The target is an excisionase-family DNA binding domain-containing protein from Parafrankia, or possibly one domain of it. The site consists mainly of a helical stretch near its C-terminus and a neighbouring loop.

Target sequence: MPALASSAVASTSGGHTEPLLTLDEVCSELRITRSTFYDWRLKGLAPKCITLPSRKVRVERSELEAWKAALRDAE

The binder is an antibody Fv with a heavy chain (HC) and a light chain (LC), each numbered sequentially along the sequence shown.

Starting design: VH: QVQLVQSGAEVKKPGASVKVSCKASGYHFNVGAQHWVRQAPGQGLEWIGKIVLVYDTTHFNQKFEDRATLTVDRSTSTVYMELSSLRSEDTAVYYCAKPSHRYLAYWGQGTTVTVSS VL: DIQMTQSPSSLSASVGDRVTITCRTSGNVNNKLAWYQQKPGKAPKLLIYNANTLADAVPSRFSGSGSGTDYTLTISSLQPEDFATYYCQHRYSLPWTFGGGTKVEIK

Predicted structure:
């Protein structure tokens, strides 16, 4: 397990200090595939992403919740 | 922070069309919806319709269905409301609005459209 | 379409008075009702949503109540800044409709 990658993105709780979600965690929570997530990203429909220097994709918890709220408000 | 900025006032003659822009700030433009509401001088609020950006669909109050069009420029996060075959009774302030908690929490500054001979 | 009947259409009251405004709906809106405040020359401001939930930064002197077809906005102690027109609105079905408004004037 690459400890640097997991420890580098994990942080203390609170506003800007909350842990960044991995793409797998986001896809699991939304019950979608990675392929679907990237398709949404291409179309500008996905939550805002952070791309690390390692090229791995992360999402802030606050961003995922705001994205869900926006979908609910569209109904 | 959501902000909605509308285009400036318009003066039109009967029979013309008007196109009002509403530029949204903030992330998630493409997964949301945007509503339009108008208010004639001294009168109440009237819901015109909405565009549901995530599904690229529109819904209108039947009163406007034959004359109103909602379009979007996603590259600039701007929605346009066009109302055709204008009459004097279309004179109003036109607002764009975005929901929060499923109610209209964010409003543009309003665009005054005056229709007169 | 669901029609929204507000009463009264206007009222005058003194600072400190308790003010109530009613909104009667032509069909059950199942608490999917909001109240807005509008001051002259300004866009409406959301005060109450889901019949009784205060929107952010709205003073606690404002409250909403009711169910079914009968809803009430209450201002427990009227302040000078509450001079405005108040509108109810439902989101139960399309089209969304607003009440006719209640103009509150401060004596």
């Amino acid at each position: 397990m690459p400890a640097l990658a997991s420890s580098a993105v994990a942080s203390t709780s609170g506003g800007h200090t909350e842990p960044l979600l991995t793409l797998d965690e986001v896809c699991s929570e939304l019950r979608i595939t990675r392929s679907t997530f990237y398709d949404w990203r291409l179309k500008g429909l996905a939550p805002k992403c952070i791309t690390l220097p390692s090229r791995k994709v992360r999402v802030e918890r606050s961003e995922l919740e705001a994205w869900k709220a926006a979908l609910r408000d569209a109904e | 922070q959501v902000q909605l900025v509308q285009s400036g006032a318009e003066v039109k003659k009967p029979g013309a069309s008007v196109k009002v822009s509403c530029k949204a700030s903030g992330y998630h433009f493409n997964v949301g919806a945007q509503h339009w509401v108008r208010q004639a001088p001294g009168q109440g609020l009237e819901w015109i319709g909405k565009i549901v950006l995530v599904y690229d669909t529109t819904h209108f109050n039947q009163k406007f269905e034959d004359r109103a069009t909602l379009t979007v420029d996603r590259s600039t996060s701007t929605v346009y409301m066009e109302l055709s075959s204008l009459r004097s009774e279309d004179t109003a302030v036109y607002y764009c609005a975005k929901p929060s908690h499923r109610y209209l929490a964010y409003w543009g500054q309003g665009t005054t459209v005056t229709v007169s001979s | 379409d669901i029609q929204m009947t507000q009463s009264p259409s206007s009222l005058s009251a003194s600072v400190g008075d308790r003010v109530t405004i009613t909104c009667r709906t032509s069909g059950n809106v199942n608490n999917k009702l909001a109240w807005y405040q509008q001051k002259p020359g300004k866009a409406p401001k959301l005060l109450i949503y889901n019949a009784n939930t205060l929107a952010d930064a709205v003073p606690s002197r404002f409250s909403g109540s009711g169910s079914g077809t009968d809803y009430t906005l209450t201002i427990s102690s009227l302040q000078p800044e509450d001079f405005a027109t108040y509108y109810c609105q439902h989101r139960y079905s399309l089209p969304w409709t607003f009440g006719g408004g209640t103009k509150v004037e401060i004596k």

All structures here are computed models, and every binding outcome is a prediction drawn from them, not a measurement.

Initially, the first HC complementarity-determining region (CDR-H1) lies against target Leu45, Pro47, Trp67 and Leu71, while CDR-H2 and CDR-H3 reach the acidic end of the target, Asp73 to Glu75. Each step mutates the best design so far, the incumbent, and only an improvement is carried forward.

Step 1 is HC Y27D/V54I. HC Tyr27, in CDR-H1, rests against target Pro47, Lys48 and Glu63, and HC Val54, in CDR-H2, against target Leu71. The model predicts an interface of about the same strength, so the incumbent stays. The aspartate forms a salt bridge with target Lys48 but sits near the like-charged Glu63, effects that may cancel. The isoleucine only grazes target Leu45 and Leu71.

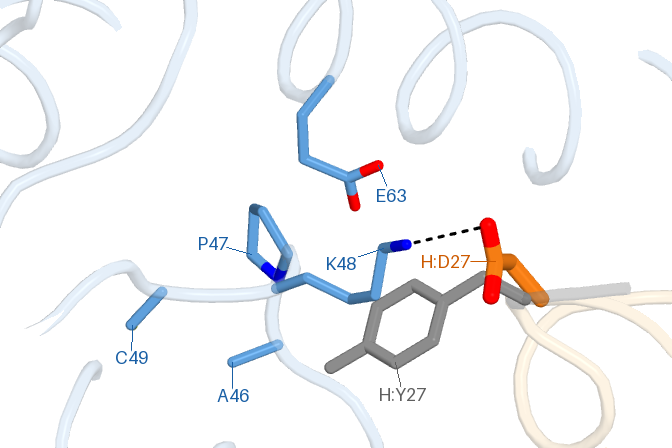
HC Y27D near target Pro47, Lys48 and Glu63, with the old side chain gray, the new one orange and target residues blue. Throughout, dashed lines are the polar contacts of just the one model drawn; only those that persist from model to model count as bonds in the text.

Step 2 is HC N30V/P99H. HC Asn30, in CDR-H1, hydrogen-bonds to the backbone of target Gly44, and HC Pro99, in CDR-H3, lies against target Asp73. The pair is predicted to underperform the incumbent by a wide margin. No reliable binding geometry emerges, so contacts cannot show which mutation is responsible.

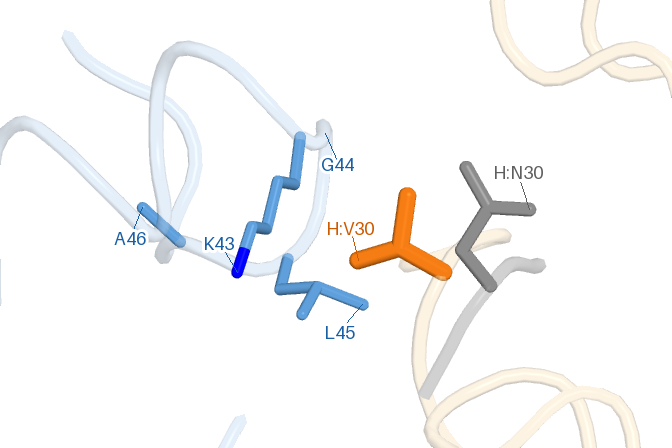
HC N30V beside target Lys43, Gly44 and Leu45.

Step 3 is HC H28V/S100Y. HC His28, in CDR-H1, hydrogen-bonds to target Glu63 and lies along Ala66, Trp67 and Ala70, whereas HC Ser100, in CDR-H3, merely brushes target Asp73. Carrying these mutations, the design is expected to bind more weakly than the incumbent. The valine keeps only a faint contact with target Trp67, and the tyrosine engages Asp73 no more than serine did. A short, nonpolar side chain at HC position 28 probably leaves too much of the helix uncovered.

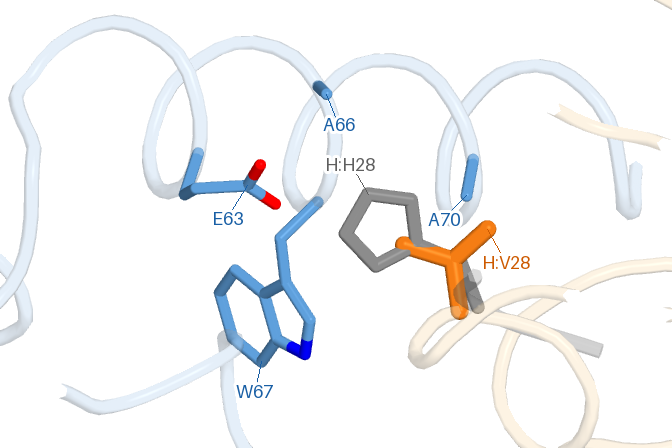
HC H28V with target Glu63, Ala66, Trp67 and Ala70.

Step 4 is HC Y55R, at a CDR-H2 tyrosine with no consistent target contact. Following this mutation, the modelled complex is about equally stable, and the incumbent stays. The arginine just reaches target Ala74 and Glu75, while HC Val31 loses its packing against target Trp67. A positive charge suits this acidic region, but proximity alone seems to add little.

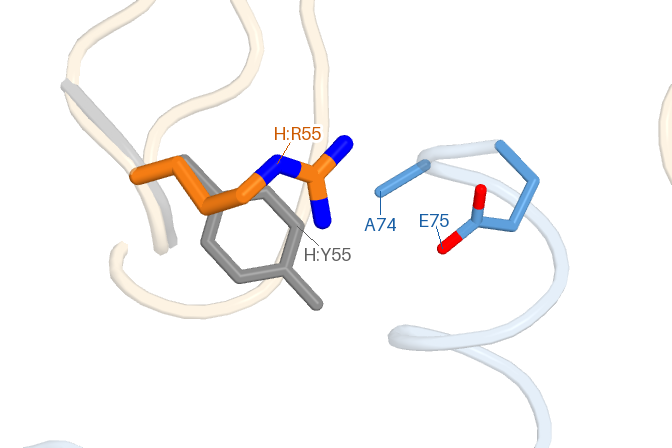
HC Y55R near target Ala74 and Glu75.

Step 5 is HC H28Y/N30K/V31I, all in CDR-H1. HC His28 and Asn30 hydrogen-bond to target Glu63 and Gly44, respectively, and HC Val31 sits on the hydrophobic patch of target Leu45, Trp67 and Leu71. The change helps predicted binding, and this design becomes the incumbent.

HC Tyr28 keeps the bond to target Glu63, adds bonds to the backbone of Lys48 and Glu63, and rests against Pro47, Ala66 and Trp67. HC Ile31, one carbon larger than valine, covers the same patch plus target Ala70. HC Lys30 lies against target Gly44 without the former hydrogen bond, and HC Val52 now meets target Ala74. Fuller packing and the tyrosine's longer reach probably explain the gain, although the three contributions cannot be separated here.

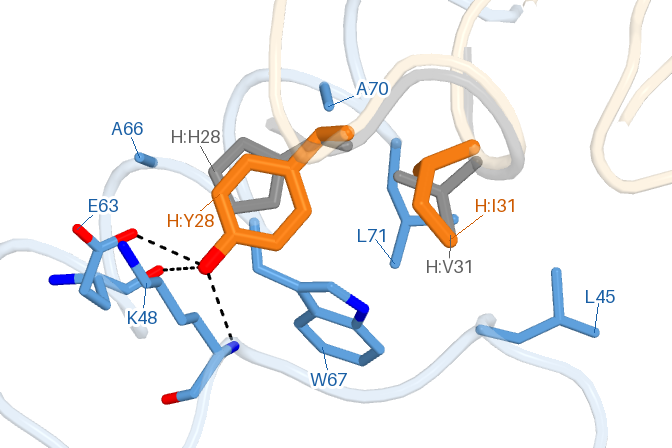
HC H28Y/V31I among target Leu45, Lys48, Glu63, Trp67, Ala70 and Leu71.

Step 6 is HC K30L, replacing the lysine that lies against target Gly44. According to the model, the mutation weakens the interface. The leucine makes no lasting target contact. A branched, nonpolar side chain may suit this loop less well than asparagine, which can bond to its backbone, or flexible lysine, which can lie along it.

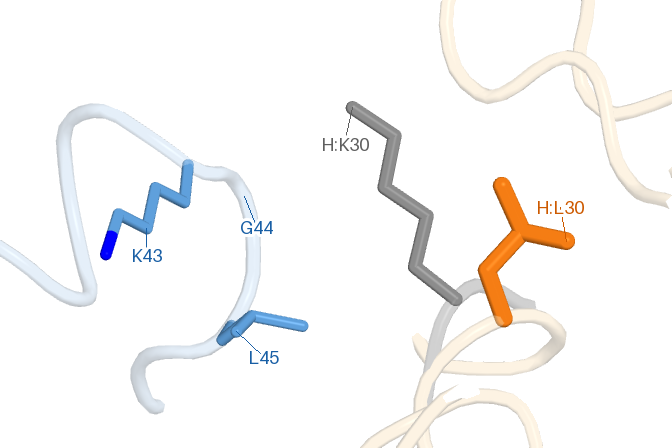
HC K30L beside target Lys43, Gly44 and Leu45.

Step 7 is HC Y28T/I31V/R102G. HC Tyr28 spans the target's loop and helix, and HC Ile31 covers the hydrophobic patch. HC Arg102, in CDR-H3, touches target Arg72, forms a salt bridge with Glu75 and bonds through its own backbone to Asp73. In the prediction, this set falls far short of the incumbent. The threonine has no stable contact, the valine gives up target Ala70, and the glycine retains only the backbone bond. Shortening side chains in several parts of the interface probably compounds the losses.

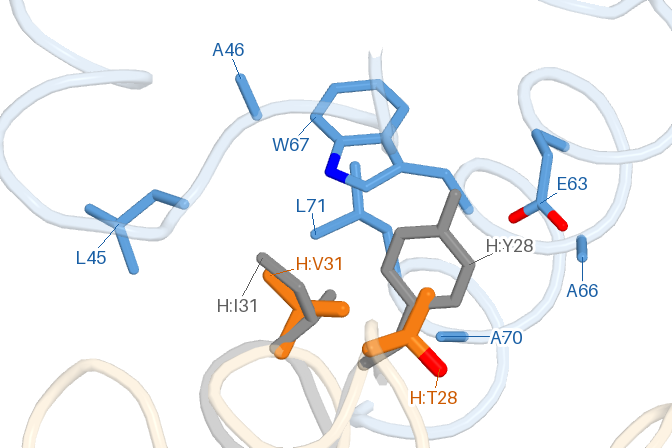
HC Y28T/I31V with target Leu45, Glu63, Trp67, Ala70 and Leu71.

Step 8 is HC Y28N/S100N, replacing the tyrosine bonded to target Lys48 and Glu63 and the serine that skims target Asp73. With this pair, the design is predicted to be a weaker binder than the incumbent. HC Asn28 touches target Trp67 but makes none of the tyrosine's hydrogen bonds, and HC Asn100 remains peripheral. Polarity alone appears insufficient at HC position 28 without the reach and surface of a ring.

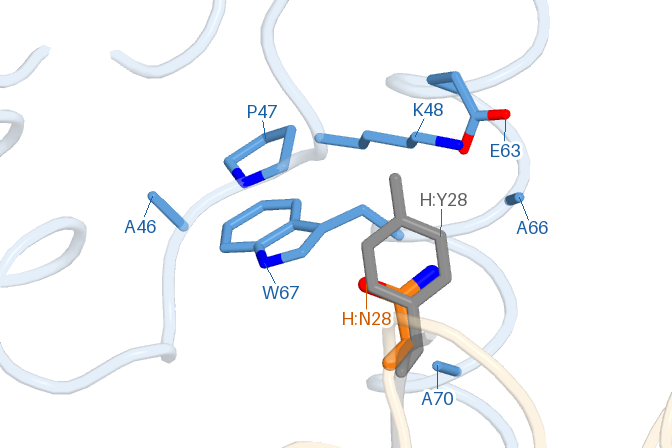
HC Y28N with target Pro47, Lys48, Glu63 and Trp67.

Step 9 is HC Y55R again, now in a design where the tyrosine lightly touches target Leu71. After the mutation, the computed complex is about as stable as before, and the incumbent stays. The arginine apparently exchanges one marginal contact for another, with target Glu75, and HC Val52 loses its packing against target Ala74.

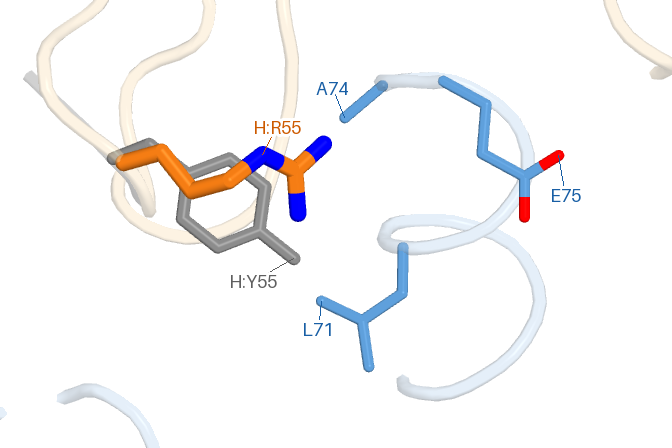
HC Y55R near target Leu71, Ala74 and Glu75.

Step 10 is HC Y55R/R102K, replacing the same tyrosine together with the arginine paired with target Glu75. The change is roughly neutral for predicted binding and is not kept. HC Arg55 now hydrogen-bonds to the backbone of target Ala74. HC Lys102 preserves the contacts with target Arg72 and Asp73 but, despite its charge, loses the salt bridge. A gain at one position may offset a loss at the other.

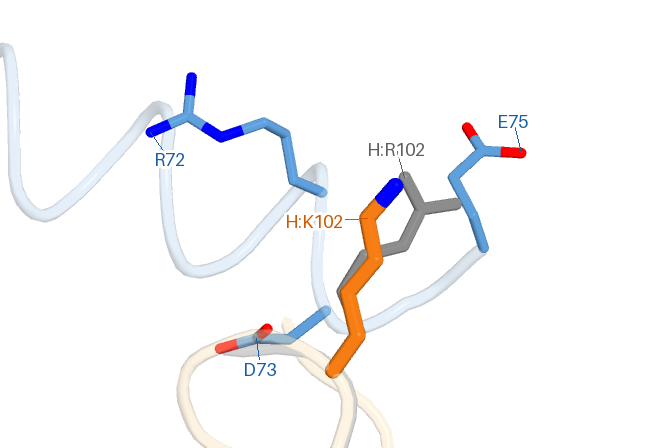
HC R102K with target Arg72, Asp73 and Glu75.

Step 11 is HC I31Y/R102Y. The isoleucine nestles against target Leu45, Trp67, Ala70 and Leu71, and the arginine engages target Arg72, Asp73 and Glu75. The model indicates a greatly weakened interface. It cannot place the binder with confidence, so any explanation is tentative: tyrosine may be too bulky for the hydrophobic patch, and it cannot replace arginine's charge.

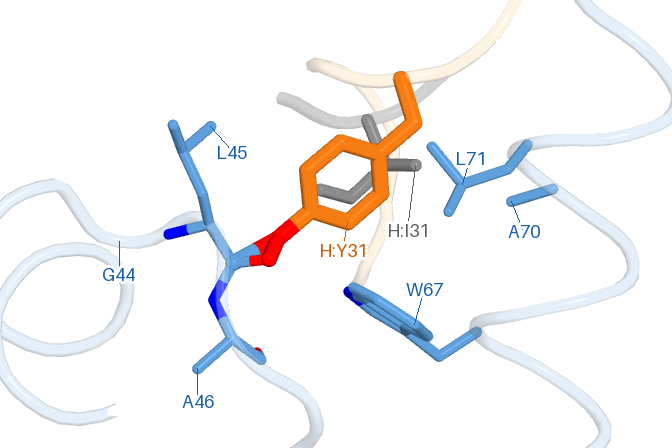
HC I31Y with target Leu45, Trp67, Ala70 and Leu71.

Step 12 is HC G32S/P99L. HC Gly32, in CDR-H1, grazes target Ala70 and Ala74, and HC Pro99 rests against target Asp73. The pair is predicted to outperform the incumbent and is carried forward. Both new residues make much the same contacts as the old. Elsewhere, packing against target Lys48 passes from HC Tyr27 to HC Tyr28, and hydrogen bonds are lost from HC Tyr28 to the target Glu63 backbone and from HC His101 to target Asp73. These contacts do not explain the gain. Glycine and proline both have unusual backbone preferences, so replacing them may alter how the loops settle.

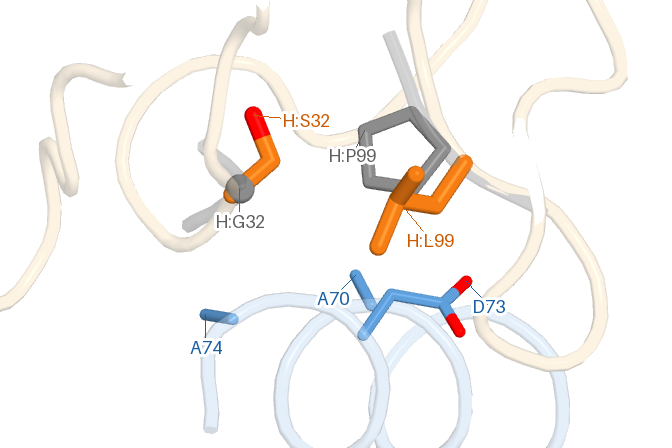
HC G32S/P99L near target Ala70, Asp73 and Ala74.

Step 13 applies HC Y55R to this new incumbent, in which the tyrosine has no persistent target contact. Carrying the mutation, the design is expected to bind more strongly, and it becomes the incumbent. HC Arg55 hydrogen-bonds to the backbone of target Ala74. That bond is absent in steps 4 and 9, and in step 10 it coincides with a lost salt bridge. The arginine therefore seems to help when its surroundings let it bond with nothing else sacrificed.

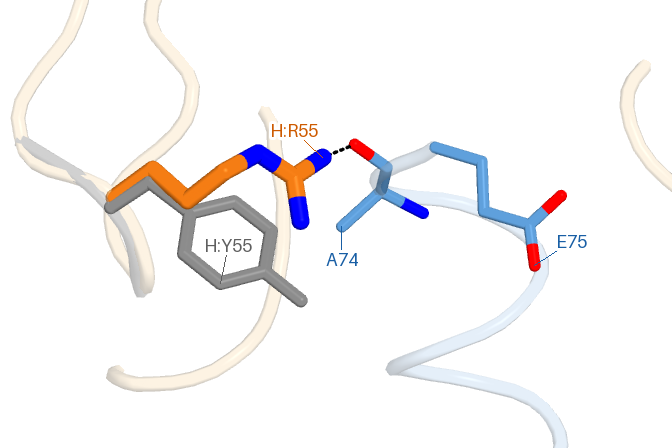
HC Y55R beside target Ala74 and Glu75.

Step 14 is HC V54D/L99F. The valine lightly contacts target Leu71 and Ala74, and the leucine lies against target Asp73. Following these mutations, the modelled complex is far less stable. The aspartate forms a salt bridge with target Arg72, but the binder shifts and the phenylalanine scarcely reaches Asp73. HC Tyr28 and Ala33 lose their packing against target Lys48 and Ala74, respectively, and HC Arg102 loses its backbone bond to target Asp73. Either the new charge or the larger ring could drive the shift, which apparently costs more than the salt bridge returns.

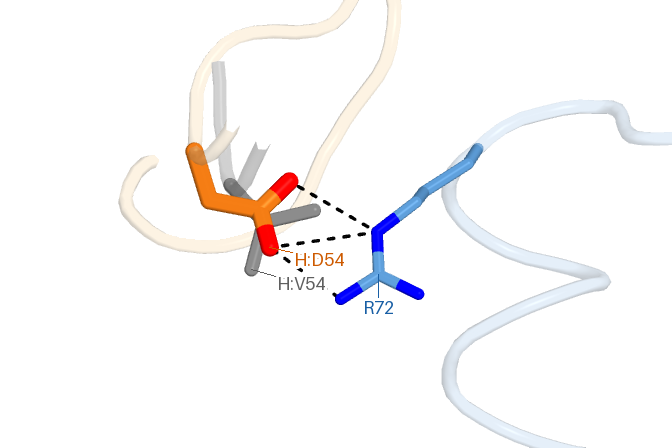
HC V54D near target Arg72, with the previous binder superimposed on the new pose.

Step 15 is HC R102N, replacing the arginine that bonds to target Asp73 and pairs with Glu75. The change hurts predicted binding. The asparagine keeps the backbone hydrogen bond but loses the salt bridge. Because this mutation is made alone, it gives the clearest indication that the charge pair matters.

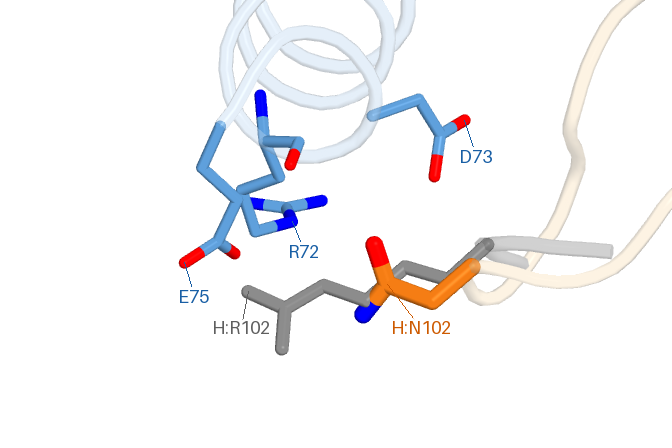
HC R102N with target Arg72, Asp73 and Glu75.

The best design overall is that of step 13, which carries HC H28Y/N30K/V31I/G32S/Y55R/P99L and an unchanged LC. It is predicted to bind far better than the starting design, through a confidently modelled interface.

Final design: VH: QVQLVQSGAEVKKPGASVKVSCKASGYYFKISAQHWVRQAPGQGLEWIGKIVLVRDTTHFNQKFEDRATLTVDRSTSTVYMELSSLRSEDTAVYYCAKLSHRYLAYWGQGTTVTVSS VL: DIQMTQSPSSLSASVGDRVTITCRTSGNVNNKLAWYQQKPGKAPKLLIYNANTLADAVPSRFSGSGSGTDYTLTISSLQPEDFATYYCQHRYSLPWTFGGGTKVEIK

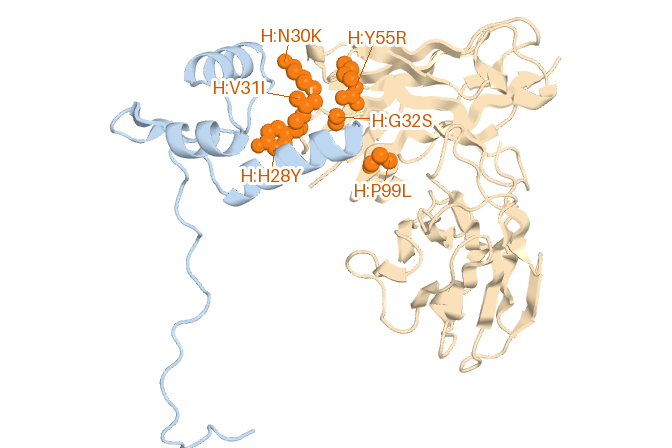
The final complex, with the target pale blue, the binder pale orange and side chains that differ from the start as orange spheres.

The predictions favor a binder that holds both the target's hydrophobic patch and its acidic end. On the first side, they prefer tyrosine at HC position 28, reaching target Lys48, Glu63 and Trp67; isoleucine at HC 31, covering target Leu45, Trp67, Ala70 and Leu71; and lysine over leucine at HC 30, beside target Gly44. On the second, they prefer arginine at HC 102, paired with target Glu75, and arginine at HC 55 when it can bond to the backbone of target Ala74. Small nonpolar HC Ala33 and Val52 also meet that alanine. HC Ser32 and Leu99 are favored as a pair, with the leucine against target Asp73.

The predictions disfavor short side chains at HC 28 and uncharged ones at HC 102. On the less certain evidence of combined mutations, they also argue against bulky rings at HC 31 or 99, valine at HC 30 and an acidic residue at HC 54.